User: What surface does this nanobody cover on its target, a TTF-type domain-containing protein from Mesangiospermae?

Target: MVDILLQKGPKRDKSIRHGPRDKISRRFSATAYSRVLPNGETCDREWLVYSKDLDKIFCFCCKLLRKGLVRGSLANEGFSDWIHLSGRLQQHETSREHVTNMSTWYDLRTRLKNNQTIDKVAQ

Starting nanobody: QVQLVESGGGLVQAGGSLRLSCAASGRTSSVNLIGWFRQAPGKEREIVGAILNELENTYYADSVRGRVTISRDYAQNTVYLQMNSLKPEDTAVYYCAAEALRLSDSIVLLTTFDYWGQGTQVTVSS

Predicted starting complex, target first:
Amino acid sequence: MVDILLQKGPKRDKSIRHGPRDKISRRFSATAYSRVLPNGETCDREWLVYSKDLDKIFCFCCKLLRKGLVRGSLANEGFSDWIHLSGRLQQHETSREHVTNMSTWYDLRTRLKNNQTIDKVAQ
Amino acid sequence: QVQLVESGGGLVQAGGSLRLSCAASGRTSSVNLIGWFRQAPGKEREIVGAILNELENTYYADSVRGRVTISRDYAQNTVYLQMNSLKPEDTAVYYCAAEALRLSDSIVLLTTFDYWGQGTQVTVSS
């Protein structure tokens, strides 16, 4: 079950370009999905997802793969401090937990694509 | 601690529809996955589907895919299982369950559901 959720990836509503403005006129923007590389090219932040209902962003892999108590709003209640968004994304992307979870997620997707999955659901 | 209460079960004719509810209370902010399970008489409990909390990614078992939808109401802390085109083989006790702890590795994923409701009976007549 969890392997199928990981293979499908985050559920994004691509029609949402912006969230509502906060009291200092900042908001979520869909440009947050793109990371600019040093060579000027962009890549997608595949882990990032915006919830319209909550007006918050989350890390998909850290939410799904977390083990026990994990610090950081992106893995828990969500993040909406838009003025500090760029710094928070950089901090999160370099964290040990996120790097490990991204590695696990990529390995799983590679294994599933190559039909190397062992499907189990514990009850 | 999380408490789960199912409701909405009953008797329905084949081809009909039914919506089950799972009301969650307690420390629901720590819940990551909410799943629906069912157990028919004489059979092992099986997963029907699940939803990733806040993000709303969903999983459906092959036996029900295309006939069920999981959704939620954040204000009411409630998760729904909408079942359509019901068949007699869907007759079972339906359980809501929540994940409190997860174990995972790169080869085998184990999902542990620690909180369970008492279940609600669904009976589909021919």

Expert: It covers hydrophobic target residues, including Met1, Val2, Leu5, Phe58, Phe60 and Leu64, alongside charged ones such as Asp53 and Lys63. Numbering is sequential along each chain, not an antibody scheme. All structures and outcomes here are computed, with nothing measured in a lab. Each candidate is compared with the baseline, the best design so far.

User: Does changing binder leucine 109 to arginine strengthen or weaken binding?

Expert: Leu109, in CDR3, rests against target Val2, Asp3 and Leu108. Predicted binding stays about the same, so the baseline stands. The arginine only grazes Val2 and the binder shifts, which may offset the lost packing.

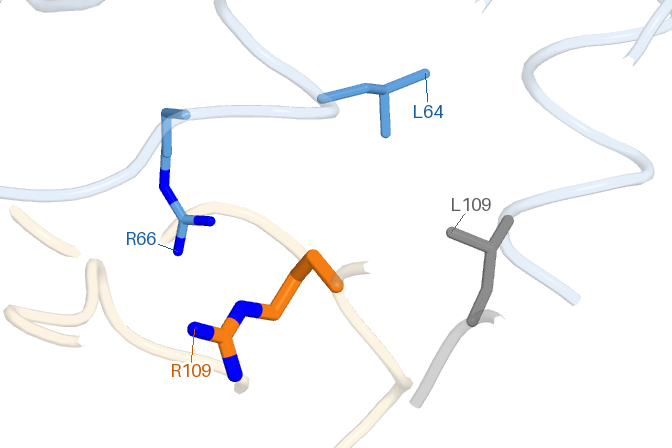
Leucine 109 (gray) to arginine (orange), with the old binder laid onto the new pose and target Leu64 and Arg66 in blue. Throughout, dashed lines are the polar contacts of just the one model drawn; a bond that most other predictions lack is treated as absent in the text.

User: Would changing asparagine 57 to leucine give a firmer hold?

Expert: Asn57, in CDR2, hydrogen-bonds to the backbone of target Gly9. The predicted hold is far less firm, so asparagine stays. No reliable pose emerges, plausibly because a leucine side chain cannot make that bond.

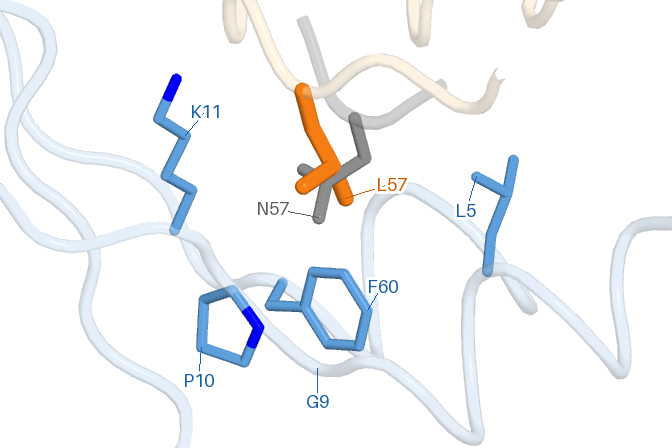
Asparagine 57 to leucine, with target Gly9, Pro10 and Lys11.

User: With asparagine 32 to tyrosine, does the nanobody bind more or less avidly?

Expert: Asn32, in CDR1, hydrogen-bonds to the backbone and side chain of target Lys63. The candidate is predicted to bind less avidly and is dropped. Tyrosine leans on target Leu64 in a shifted pose, which apparently does not repay the lost bonds.

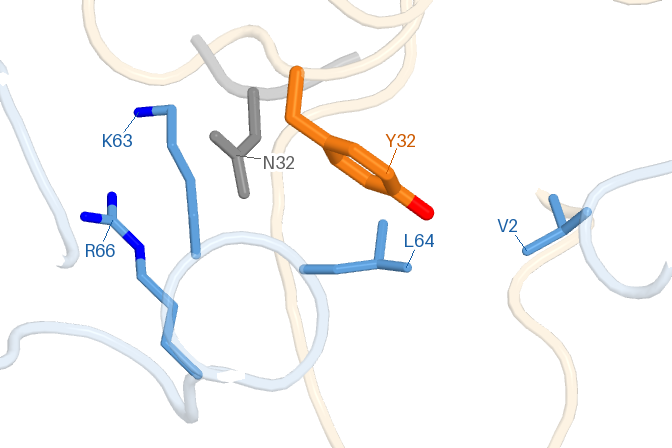
Asparagine 32 to tyrosine, with target Lys63, Leu64 and Arg66.

User: Good or bad for binding: glutamate 54 to methionine?

Expert: Glu54, in CDR2, lies against target Leu54, Phe58 and Lys63, forming a salt bridge with the lysine. The mutation is good for predicted binding and enters the baseline. Methionine gives up the bridge, keeps those neighbours and reaches target Glu77. A flexible, nonpolar chain probably suits this partly greasy spot better than a charge.

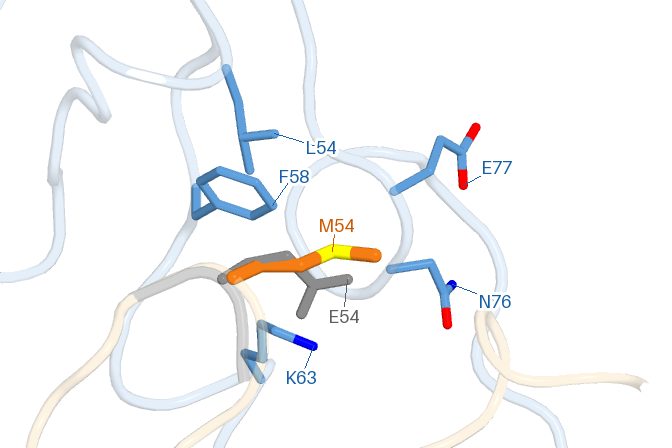
Glutamate 54 to methionine, with target Leu54, Phe58, Lys63 and Glu77.

User: In what direction, if any, does leucine 55 to aspartate move binding?

Expert: Leu55, in CDR2, nestles among target Val49, Phe58, Phe60 and Lys63. Predicted binding moves sharply downward, and leucine stays. The binder cannot be placed with confidence, probably because burying a charge among those hydrophobic groups is costly.

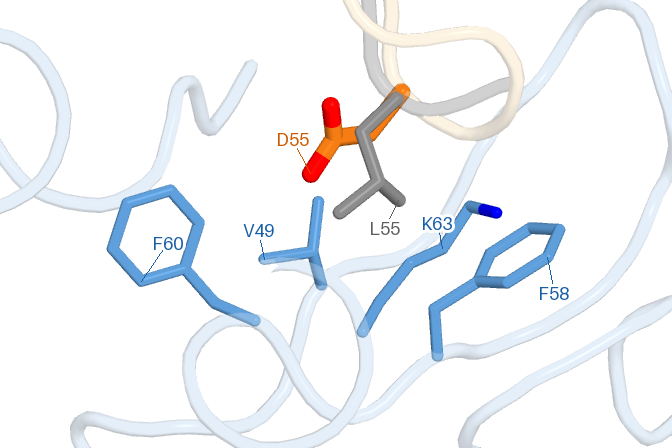
Leucine 55 to aspartate, laid onto the earlier pose, with target Val49, Phe58, Phe60 and Lys63.

User: Do leucine 55 to glutamine and arginine 102 to glutamine together strengthen or weaken binding?

Expert: Leu55 occupies that same patch, while Arg102, in CDR3, shares a backbone-to-backbone hydrogen bond with target Gly68. The pair is predicted to weaken binding greatly and is discarded. There is no dependable pose. Polarity at position 55 is again a suspect, but the two effects cannot be separated.

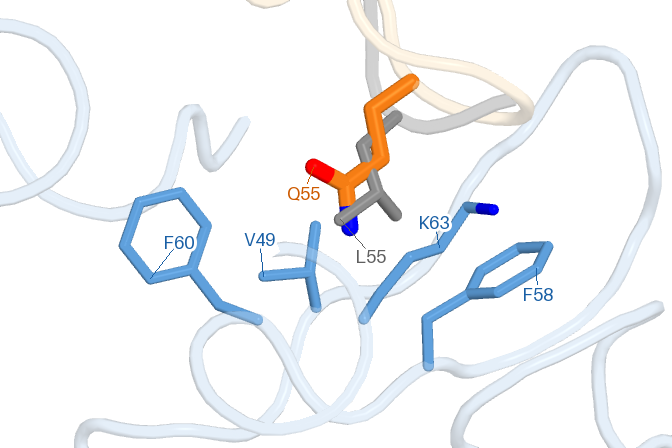
Leucine 55 to glutamine, laid onto the earlier pose, with target Val49, Phe58, Phe60 and Lys63.

User: Would the binder hold more firmly with glutamate 56 to arginine?

Expert: Glu56, in CDR2, sits near target Asp53, another negative charge. The modelled hold is about as firm as before, so the baseline is unchanged. Arginine forms a salt bridge with Asp53, but binder Leu55 loses touch with target Phe60, perhaps cancelling the benefit.

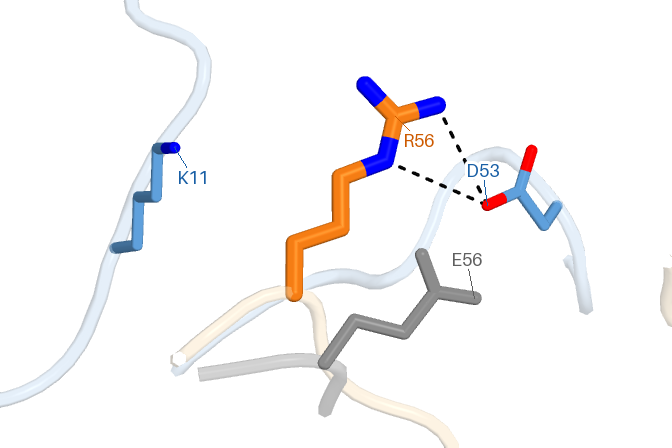
Glutamate 56 to arginine, with target Lys11 and Asp53.

User: Is binding more or less avid with threonine 111 to tyrosine?

Expert: Thr111, in CDR3, touches target Met1 in the baseline. Binding is predicted to be about equally avid, and threonine stays. Tyrosine also reaches target Val2, and binder Leu52 gains target Leu5, but binder Leu55 loses target Val49. It looks like an even trade.

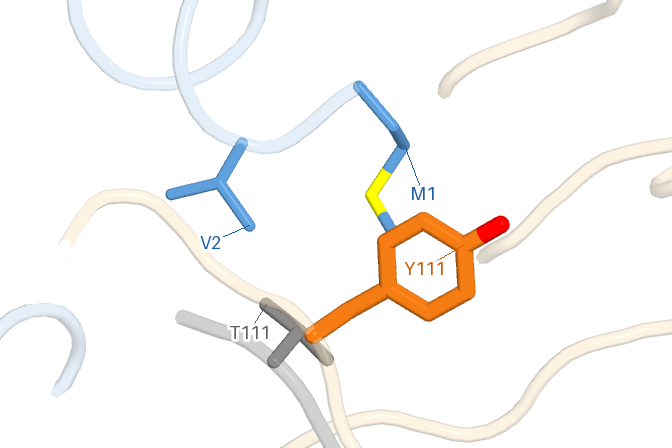
Threonine 111 to tyrosine, with target Met1 and Val2.

User: Is glutamate 56 to aspartate, with valine 108 to leucine, good or bad?

Expert: Glu56 is still near target Asp53, and Val108, in CDR3, has no lasting target contact. The pair is good for predicted binding, and both mutations carry forward. Asp56 remains near the like charge, binder Leu108 finds no steady partner, and the backbone of binder Asn53 gains a hydrogen bond to target Lys63. CDR2 may settle better, though neither mutation can be credited alone.

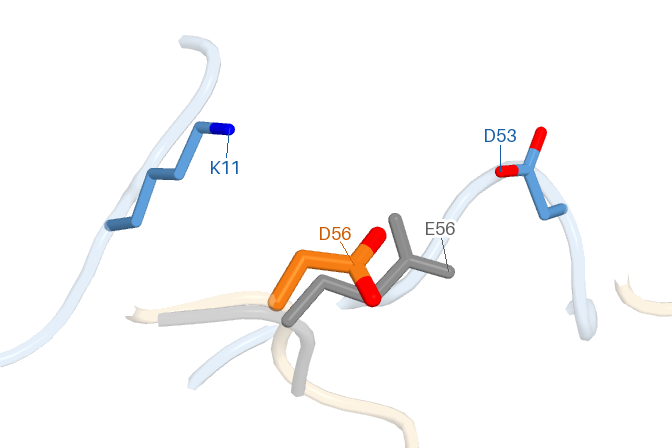
Glutamate 56 to aspartate, with target Lys11 and Asp53.

User: Which way, if any, does aspartate 56 to asparagine move binding?

Expert: Asp56 carries its negative charge close to target Asp53. Computed binding moves downward, so aspartate stays. Asparagine only brushes target Lys11 and Asp53, and the bond from binder Asn53 to target Lys63 disappears. That loss may outweigh any relief from repulsion.

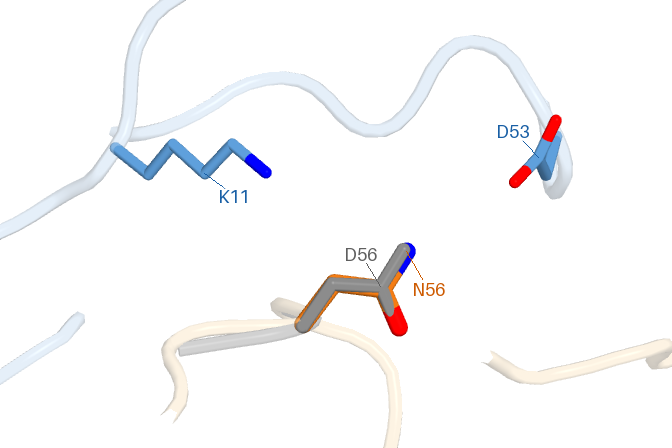
Aspartate 56 to asparagine, with target Lys11 and Asp53.

User: Does asparagine 32 to aspartate strengthen or weaken binding?

Expert: Asn32 now touches target Arg66 as well as bonding to target Lys63. Predicted binding hardly changes, and the baseline stands. In a shifted pose, aspartate swaps the Lys63 hydrogen bonds for a salt bridge with Arg66, seemingly of similar worth.

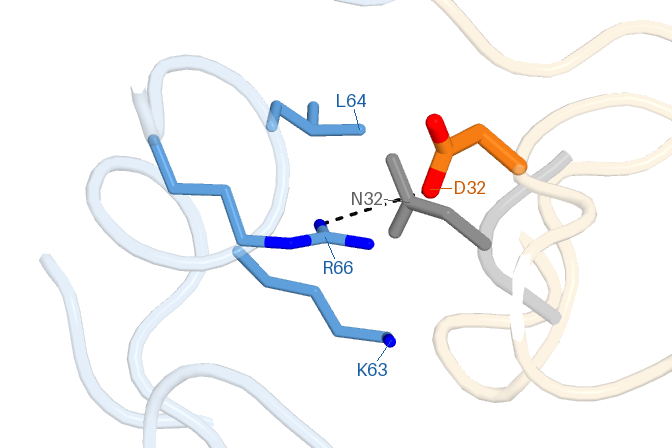
Asparagine 32 to aspartate, with target Lys63, Leu64 and Arg66.

User: Would isoleucine 107 to glycine make the grip firmer?

Expert: Ile107, in CDR3, has no consistent contact with the target. The predicted grip is less firm, so this candidate is set aside. The glycine backbone bonds to target Arg111, but binder Asn53 and Arg102 lose their bonds to target Lys63 and Gly68. Glycine's flexibility may let the loop rearrange at a net cost.

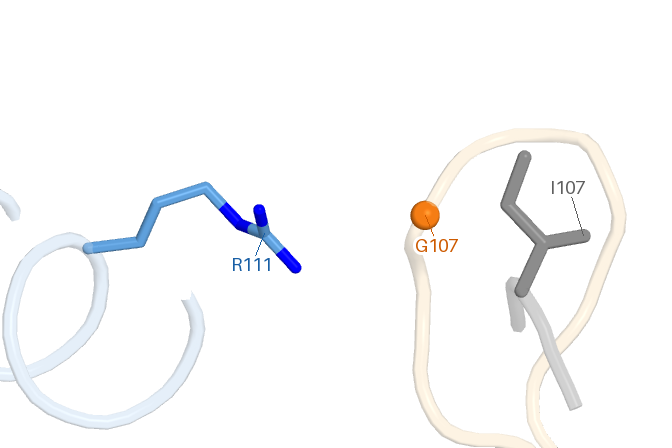
Isoleucine 107 to glycine, with target Arg111.

User: Does combining asparagine 32 to aspartate, tyrosine 59 to tryptophan and isoleucine 107 to glycine make binding more or less avid?

Expert: Asn32 meets target Lys63 and Arg66, Ile107 has no steady partner, and Tyr59, in CDR2, covers target Met1, Ile4 and Leu5. Predicted binding is more avid, and all three join the baseline.

The pose shifts, Asp32 pairs with Arg66, Trp59 covers the same residues as tyrosine did, and Gly107 skims target Leu108 and Arg111. The larger ring may fit the hydrophobic surface better. The other two mutations bring no gain singly, but tryptophan is untested alone, so the benefit could depend on the combination.

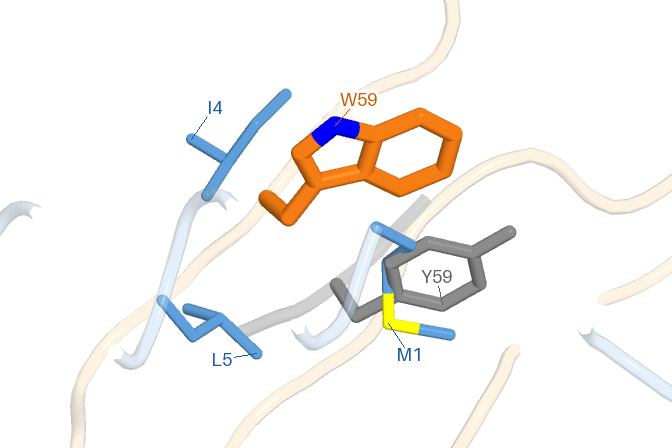
Tyrosine 59 to tryptophan, with target Met1, Ile4 and Leu5.

User: Good or bad: methionine 54 to isoleucine plus threonine 112 to asparagine?

Expert: Met54 now contacts target Leu54, Phe58 and Lys63, while Thr112, in CDR3, has no stable contact. The pair is bad for predicted binding and is dropped. Isoleucine keeps those neighbours and Asn112 finds none, but binder Leu55 loses target Phe58 and binder Tyr74 loses target Leu54. Isoleucine's branching might disturb nearby packing, although its effect is not isolated.

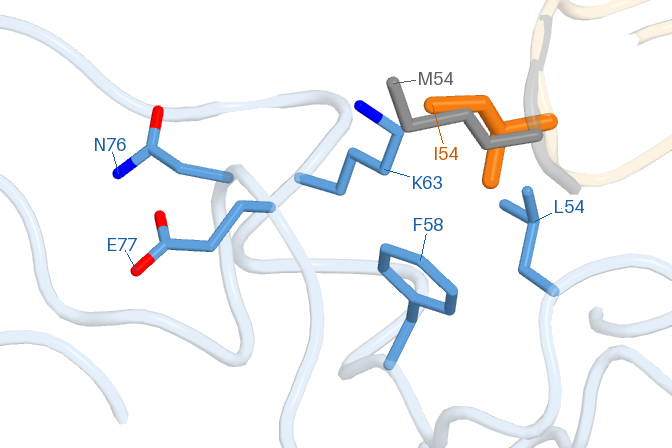
Methionine 54 to isoleucine, with target Leu54, Phe58 and Lys63.

User: In what direction, if any, does glutamate 99 to serine take binding?

Expert: Glu99, in CDR3, makes no persistent target contact. Predicted binding goes upward, and serine enters the baseline. It has no steady partner either. Binder Met54 regains target Glu77 while other packing is lost, so the contacts do not clearly explain the gain.

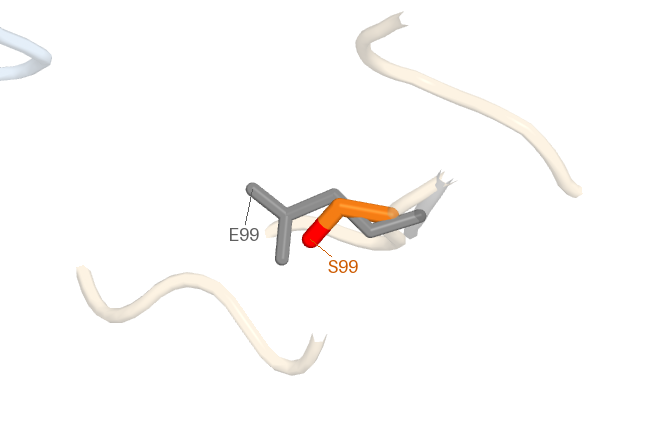
Glutamate 99 to serine, with no target residue close enough to draw.

User: Does leucine 109 to threonine strengthen or weaken binding?

Expert: Leu109 now sits against target Val2, Leu6 and Leu65. The mutation is predicted to weaken binding, so leucine stays. Threonine scarcely reaches Val2, and binder Leu108 takes up Val2 and Leu65. Threonine may be too short here; the longer arginine is tolerated, though in an earlier baseline.

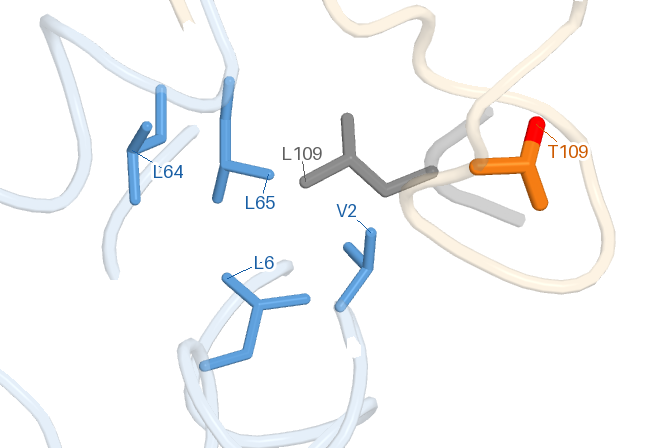
Leucine 109 to threonine, with target Val2, Leu6 and Leu65.

User: Would aspartate 56 to leucine hold the target more firmly?

Expert: Asp56 still neighbours target Asp53. The expected hold is far less firm, and aspartate stays. Leucine makes only glancing contact with target Lys11 and Asp53. This polar spot seems to prefer a charged side chain, but the contacts do not explain so large a drop.

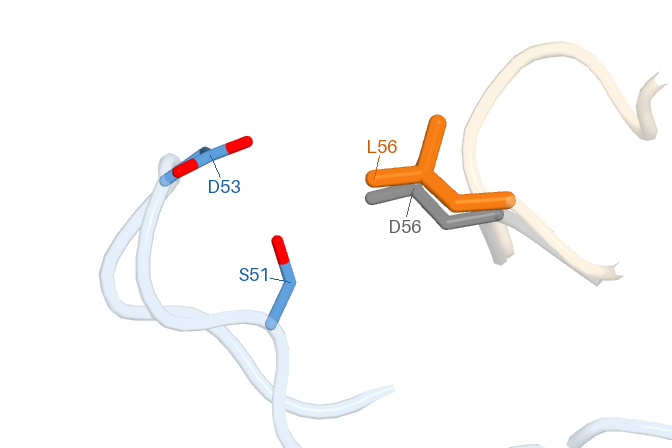
Aspartate 56 to leucine, with target Ser51 and Asp53.

User: Which design comes out best overall?

Expert: The best design is: QVQLVESGGGLVQAGGSLRLSCAASGRTSSVDLIGWFRQAPGKEREIVGAILNMLDNTWYADSVRGRVTISRDYAQNTVYLQMNSLKPEDTAVYYCAASALRLSDSGLLLTTFDYWGQGTQVTVSS

It carries asparagine 32 to aspartate, glutamate 54 to methionine, glutamate 56 to aspartate, tyrosine 59 to tryptophan, glutamate 99 to serine, isoleucine 107 to glycine and valine 108 to leucine. Its interface is confidently modelled, and its predicted binding is far better than the starting nanobody's.

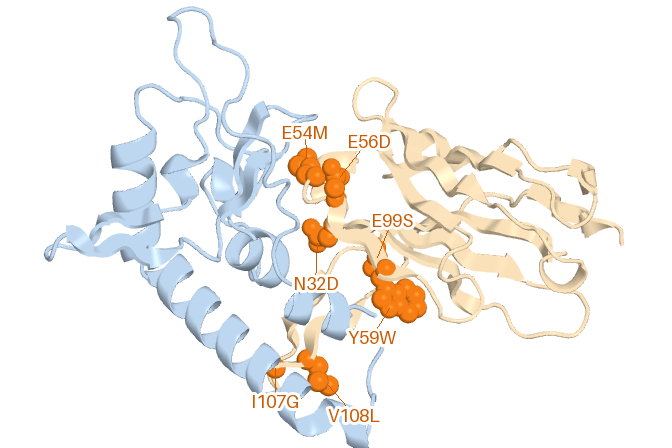
The whole final complex, with the target pale blue, the binder pale orange and the mutated side chains as orange spheres.

User: What does this target want from a binder?

Expert: The predictions favor hydrophobic packing led by CDR2: Leu55 against target Phe58 and Phe60, a flexible Met54 beside it, and an aromatic residue at 59 over target Met1, Ile4 and Leu5. In CDR3, Leu109 covers target Val2, Leu6 and Leu65.

Among the binder's polar residues, they favor Asn57 for its bond to target Gly9, a charge at 56, and serine over glutamate at 99. Position 32 suits a small polar partner for target Lys63 or Arg66.

They discourage aspartate, and possibly other polar residues, at binder position 55, along with leucine at 56 or 57, asparagine at 56, tyrosine at 32, threonine at 109, and glycine at 107 on its own. A new salt bridge or hydrogen bond need not improve predicted binding when contacts elsewhere give way.